Q: The target is a DUF1465 family protein from Sphingomonadales, with this sequence: MHAAASFRPRLVETLYHEAIELSDVVRECFDLSDAEARAAPVDDPYKLALSCEALRATTRMMHAVAWLLNNRAFHRGQMSEFQLRRTGGLTSLPERDPNRIALLPTRLRALVEQTEAFYNRLLRLQAQWNAAESGPPPAVDAMQRQIAEAFRKAS

The starting binder is a nanobody of 120 residues: EVQLVESGGGLVQAGGSLRLSCAASGFTFPDNRMTWYRQAPGKEREWVAAIVDDGYTWYADSVKGRFTISRDNSKNTVYLQMNSLKPEDTAVYYCNVIDSTADDGPEWYWGQGTQVTVSS

Co-folded model of the target and the binder:
């Protein structure tokens, strides 16, 4: 495999650190919000909204972290191209429910938006890496080739 | 400090109307969810209506079509227009806000409440 300049491995490390920090903030803020919501009646729709959006944000960050860890392992030589291919890539996740988001306090809405923006940034990066390959290969092969092409261009 | 003051409660005959007000201070009003709850003697507090900064409103099934929540951001005030009142609506009504600017996460603030009594 042709290794590109160190730009991509450094980018993966930077994004991984960002993902871990964001994951910690997500857990802390939603845990505190859940504790504060105990005073609300069980029929308050806020409780369901809080629960659902916490799950959505946590799931998004879990997929993001996994993708970044797989790419880190690949760039460190701890995973082959074949193994990376078998892990699959990031996929689009269900869109937000505007009614549910509207029930959250401003800080939590901003946090949810931050996780969405971060995940979408990773989706765009994956697409750019895939598009750097030539020819019309299967999706897995396209990602492999795009990574190699982006490495050549990043040098 | 966040402060919430409810007013407009009182005694009214069934079928009548009241308008509750909740004047708020100590936070940025347009960015927060404002909620009315009520608690009848011997019962658990229950949710009544909510309004968010985007203008969406939400109502409990028991009040839908009879109560209207609204807000006036220039006065930092939320209102609850209560029409077609029933004896079952008798309760202390509380205004609530979630302050999302707190460093320790959202904090919940409650007013002292205003009594609504509906005679049959």
């Amino acid at each position: 495999m042709h290794a590109a300049a160190s730009f991509r491995p450094r980018l993966v490390e930077t994004l991984y650190h960002e993902a871990i920090e964001l994951s910690d903030v997500v857990r802390e803020c939603f845990d505190l919000s859940d504790a504060e919501a105990r005073a609300a009646p069980v029929d308050d729709p806020y409780k369901l909204a809080l629960s659902c959006e916490a799950l959505r944000a946590t799931t998004r960050m879990m997929h993001a972290v996994a993708w970044l860890l797989n790419n880190r392992a690949f760039h460190r030589g701890q995973m082959s191209e074949f193994q990376l291919r078998r892990t699959g890539g990031l996929t689009s996740l269900p869109e937000r429910d505007p009614n549910r988001i509207a029930l959250l306090p401003t800080r939590l809405r901003a946090l949810v938006e931050q996780t969405e923006a971060f995940y979408n940034r990773l989706l765009r990066l994956q697409a750019q890496w895939n598009a750097a390959e030539s020819g019309p290969p299967p999706a897995v092969d396209a990602m492999q080739r795009q990574i190699a092409e982006a490495f050549r261009k990043a040098s | 400090e966040v402060q919430l003051v409810e007013s407009g409660g009182g005694l009214v005959q069934a079928g009548g109307s009241l308008r509750l007000s909740c004047a708020a201070s100590g936070f940025t009003f347009p960015d927060n969810r404002m909620t009315w709850y009520r608690q009848a003697p011997g019962k658990e507090r229950e949710w009544v209506a909510a309004i968010v900064d985007d203008g969406y409103t939400w109502y409990a099934d028991s009040v839908k079509g009879r109560f209207t929540i609204s807000r006036d951001n220039s006065k930092n005030t939320v209102y609850l227009q209560m029409n077609s009142l029933k004896p079952e609506d008798t309760a202390v009504y509380y205004c609530n806000v979630i302050d999302s600017t707190a460093d320790d996460g959202p904090e919940w603030y409650w007013g002292q409440g205003t009594q609504v009594t509906v005679s049959s």

Where on the target is the site?

A: It takes in Leu32, Ser33, Glu36 and Ala37 in a helix, a loop from Ala40 to Asp44, the helical Pro45 and Tyr46, and a mostly helical stretch from Asn99 to Arg109. All structures and binding effects here are computed, not measured. Numbering runs sequentially along each chain and follows no antibody scheme.

Q: Taking the best design so far as the parent each time, what does p.Val52His do in the binder's CDR2?

A: It comes out behind in the prediction. Histidine puts a larger, polar ring in place of a small branched side chain. Neither parent nor variant can be placed reliably on the target, so contacts offer no explanation.

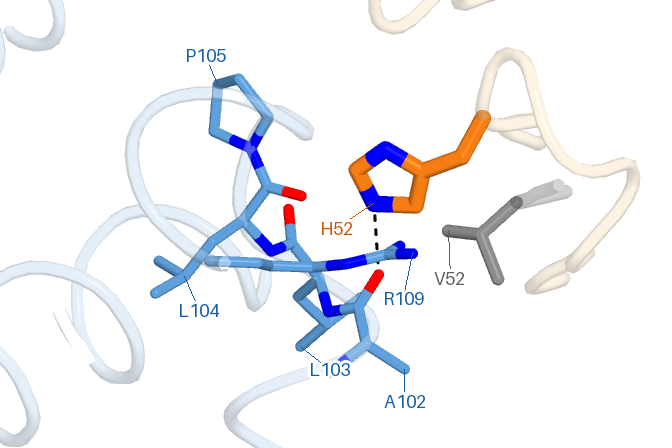
The p.Val52His mutation, with the old side chain gray, the new one orange, and target residues including Ala102, Leu103 and Arg109 blue. Only one of the repeated predictions is pictured each time, with dashes for its possible hydrogen bonds; a bond that most other predictions lack is treated as absent in the text.

Q: And p.Val52Leu, at the same position?

A: This variant also falls behind, with its placement still uncertain. Leucine stays hydrophobic but, like histidine, is larger than valine, so added size may be the shared problem.

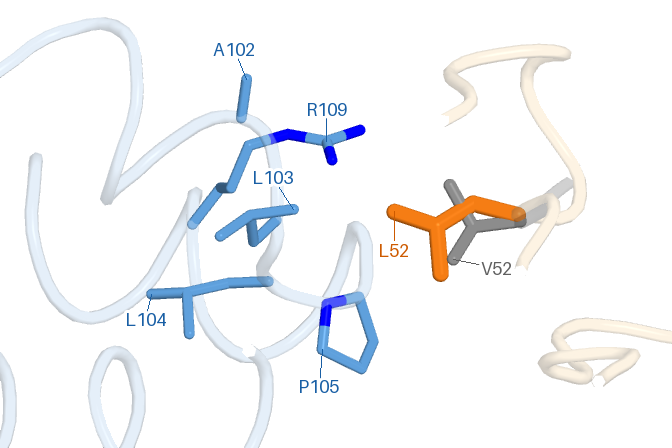
The p.Val52Leu mutation with target Ala102, Leu103 and Arg109, the old binder laid onto the new pose.

Q: What about p.Asp103Ser in CDR3?

A: The prediction puts it about level with the parent, which stays. Removing this negative charge does not settle how the binder sits.

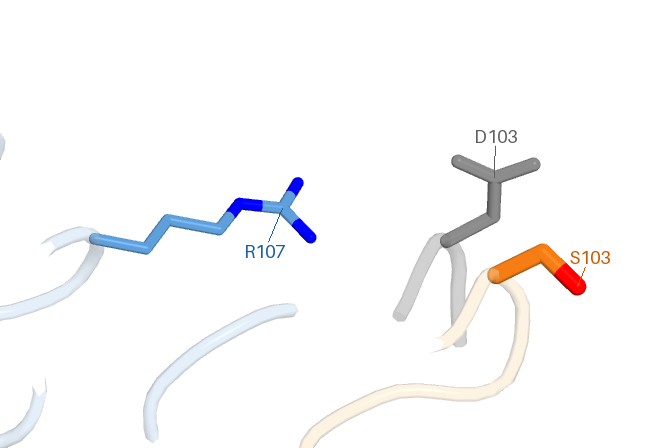
The p.Asp103Ser mutation with target Arg107.

Q: How does p.Trp108Tyr fare, further along CDR3?

A: It comes out behind. Tyrosine is still aromatic but offers less nonpolar surface. That might matter, though neither design has a dependable pose in which to check it.

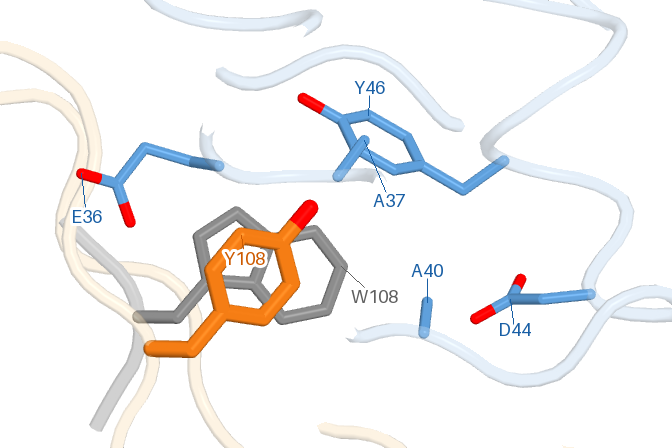
The p.Trp108Tyr mutation with target Ala37, Ala40 and Tyr46.

Q: What happens with p.Ser100Trp, in the same loop?

A: The parent stays ahead in the prediction. A bulky ring replaces a small hydroxyl side chain, and the binder's position remains unresolved, so the cause is unclear.

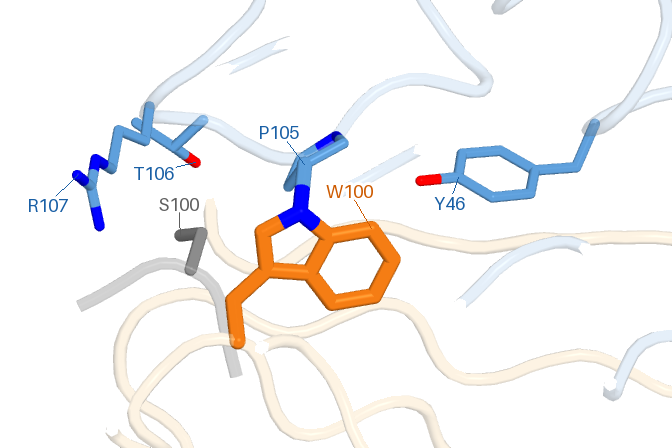
The p.Ser100Trp mutation with target Tyr46, Pro105, Thr106 and Arg107.

Q: And p.Asp104Leu, also in CDR3?

A: It finishes roughly even and is not kept. Trading a charge for a hydrophobic side chain here leaves the binding mode as uncertain as before.

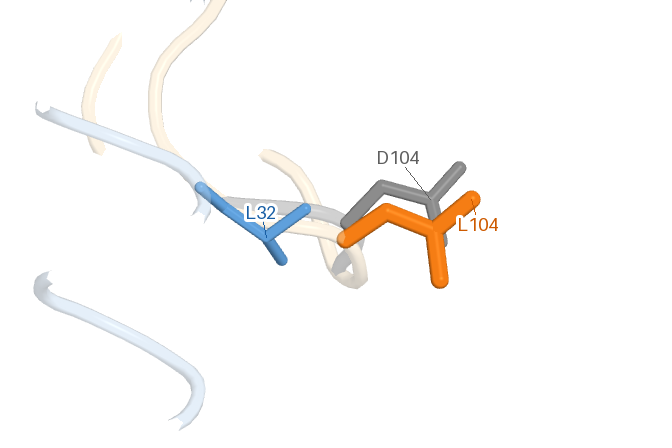
The p.Asp104Leu mutation with target Leu32.

Q: Back in CDR2, what does p.Tyr56Ile do?

A: It comes out ahead in the prediction and becomes the parent. The binder now has a credible placement, in which Ile56 only grazes target Ala102. So light a contact hardly explains the gain. Removing the tyrosine ring may matter more than anything isoleucine adds.

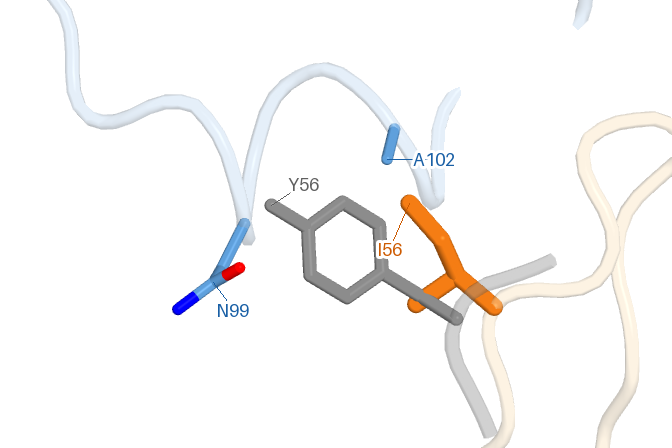
The p.Tyr56Ile mutation with target Asn99 and Ala102.

Q: With Ile56 in place, what about p.Ser100Asp in CDR3?

A: This variant comes out far ahead and is carried forward. Serine only brushes target Pro105, Thr106 and Arg107. Aspartate rests against Pro105 and Arg107 and hydrogen bonds to the backbone of Thr106, Arg107 and Leu108. These residues begin a helix, where backbone NH groups typically lack partners, so the carboxylate probably acts as a helix cap.

Elsewhere, binder Thr101 gains contact with target Thr106, and binder Glu46 no longer lies near the like charge of target Asp43. A salt bridge from binder Asp54 to target Arg109 is lost, apparently a price the design can afford.

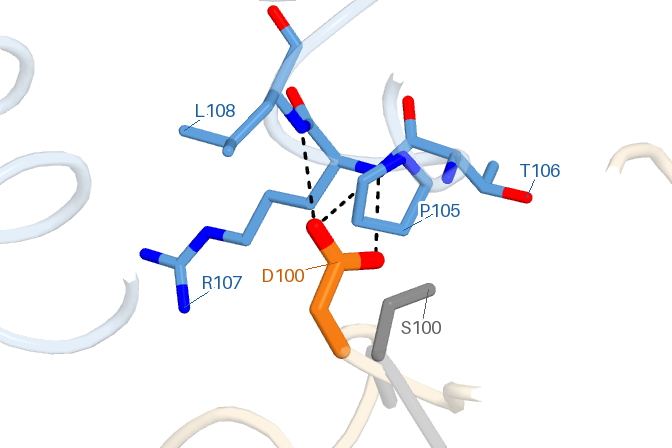
The p.Ser100Asp mutation with target Pro105, Thr106, Arg107 and Leu108.

Q: What does p.Arg33Tyr do in CDR1?

A: It drops far behind in the prediction. The parent's Arg33 forms a salt bridge with target Asp44 and lies against Tyr46 and Leu103. With tyrosine, the binder loses its well-defined placement. A neutral, rigid ring probably cannot replace arginine's combination of charge and flexible reach.

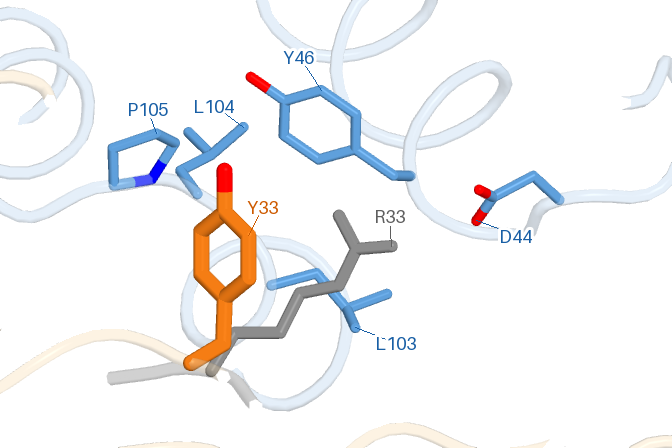
The p.Arg33Tyr mutation with target Asp44, Tyr46 and Leu103.

Q: How about p.Asp100Ala in CDR3?

A: The prediction leaves it far behind the parent. Alanine's side chain cannot make the hydrogen bonds to the target backbone and merely skims Pro105, Thr106 and Arg107. Other contacts go too: binder Ile98 with target Pro105, binder Thr101 with target Thr106, and binder Pro106 with target Leu32. This suggests that the aspartate holds much of CDR3 in position.

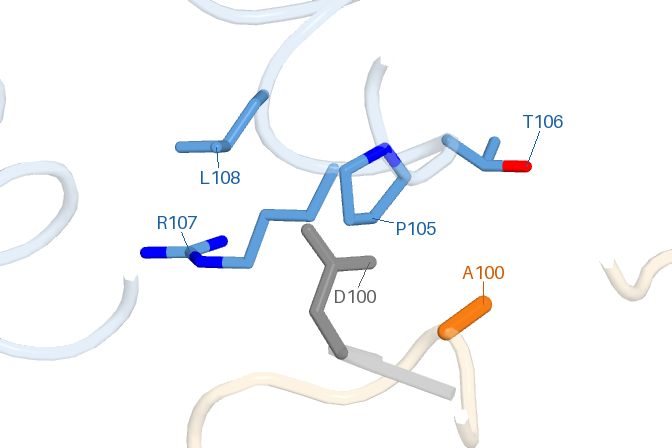
The p.Asp100Ala mutation with target Pro105 through Leu108.

Q: And p.Arg33Trp in CDR1?

A: It comes out far behind, with no trustworthy pose. Tryptophan has ample surface to offer target Tyr46 and Leu103, but no charge to pair with Asp44. Together with the tyrosine result, this implies that aromatic bulk is a poor substitute for arginine here.

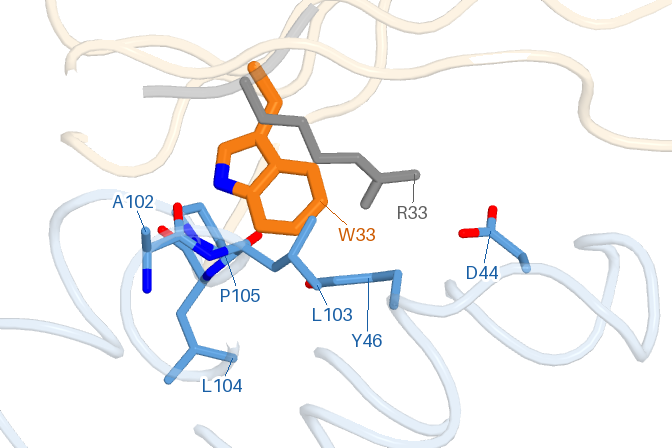
The p.Arg33Trp variant laid onto the earlier design's pose, with target Asp44, Tyr46 and Leu103.

Q: What does p.Asp100Tyr give?

A: A variant far behind in the prediction. Where aspartate bonds to the start of the target helix, tyrosine leaves the whole binder without a clear position. Its hydroxyl can hydrogen bond, but it sits at the end of a large ring and probably cannot mimic a compact carboxylate.

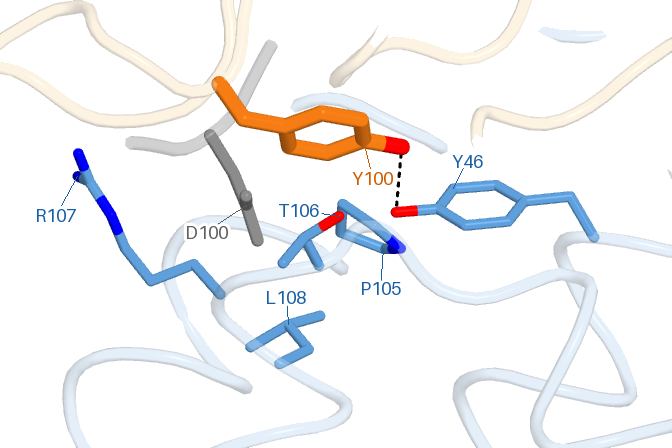
The p.Asp100Tyr mutation with target Tyr46 and Pro105 through Leu108.

Q: Next door in CDR3, what about p.Thr101Ser?

A: It comes out about level, so the parent keeps threonine. Without the methyl group, the residue loses its contact with target Thr106 and finds no stable replacement, while binder Asp103 gains a salt bridge with target Arg107. The changes may offset each other, or both may matter little.

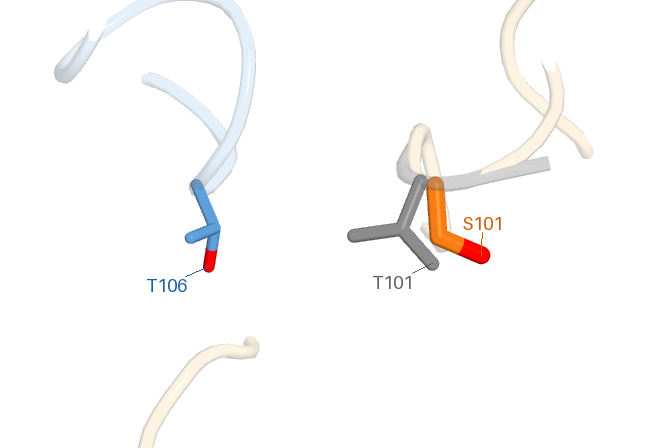
The p.Thr101Ser mutation with target Thr106.

Q: How does p.Trp58Asn fare in CDR2?

A: It lands far behind. Tryptophan lies against target Asn99 and Leu103, whereas the smaller asparagine keeps only Leu103. Target Thr106 also loses its backbone hydrogen bond to binder Asp100 and its contact with binder Thr101, and binder Glu46 comes close to the like-charged target Asp43. A new salt bridge from binder Asp53 to target Arg109 does not compensate. The broad ring plausibly helps set the angle of the whole binder.

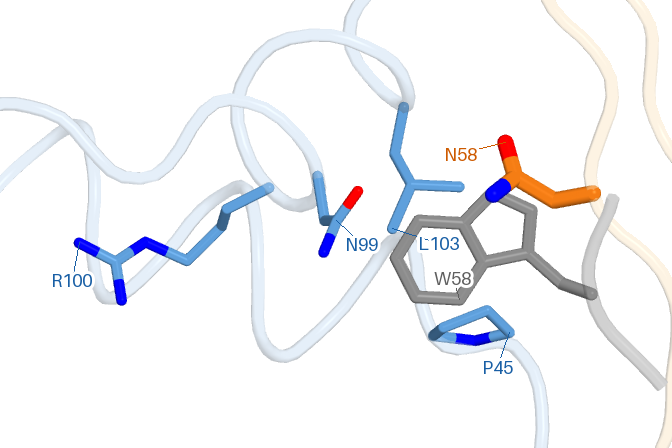
The p.Trp58Asn mutation with target Pro45, Asn99, Arg100 and Leu103.

Q: And p.Val52Ser, in the same loop?

A: It comes out ahead in the prediction and is kept. Serine sits against target Ala102, as valine does, and the neighbouring binder Asp53 gains a salt bridge with target Arg109. A smaller, polar residue may let the loop settle more favorably. That would fit the setbacks with the larger histidine and leucine, although those arise in a different parent.

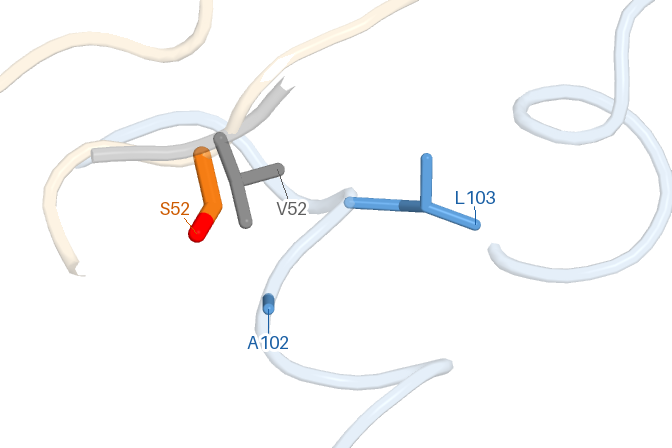
The p.Val52Ser mutation with target Ala102 and Leu103.

Q: Which design is best overall?

A: The one combining p.Val52Ser, p.Tyr56Ile and p.Ser100Asp, which comes out far ahead of the start and has a confidently predicted interface. Its sequence is: EVQLVESGGGLVQAGGSLRLSCAASGFTFPDNRMTWYRQAPGKEREWVAAISDDGITWYADSVKGRFTISRDNSKNTVYLQMNSLKPEDTAVYYCNVIDDTADDGPEWYWGQGTQVTVSS

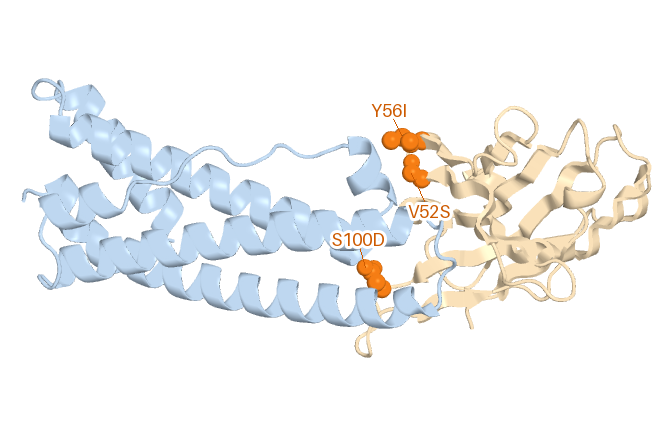
The whole final complex, with the target pale blue, the binder pale orange, and the changed side chains Ser52, Ile56 and Asp100 as orange spheres.

Q: So what does this target want from a binder?

A: The predictions favor aspartate at binder position 100, where a short carboxylate meets the backbone of target Thr106 to Leu108. They favor arginine at 33, against target Tyr46 and Leu103. In the final model it hydrogen bonds to the Leu103 backbone and the earlier Asp44 salt bridge is not seen, so its value may go beyond charge. In CDR2 they favor a broad aromatic at 58, covering target Asn99, Ala102 and Leu103, a small serine at 52 beside the salt-bridging Asp53, and isoleucine over tyrosine at 56.

CDR3 supplies further modelled packing: Ile98 against target Tyr46 and Pro105, Thr101 against target Thr106, Pro106 against target Leu32, Ser33 and Glu36, and Trp108 against target Ala37, Ala40 and Tyr46. From the framework, Tyr37 meets target Pro41 and hydrogen bonds to Asp44, while Trp47 meets target Asp44 and Pro45. Binder Asp31 adds a backbone hydrogen bond to target Thr106. Of these binder positions, only 101 and 108 are probed by mutation.

The predictions argue against aromatic rings at 33 and 100, alanine or serine at 100, larger residues at 52, and shrinking Trp58 or, less certainly, Trp108. They also caution against judging a variant by a new salt bridge, since those appear in variants that finish ahead, level and far behind.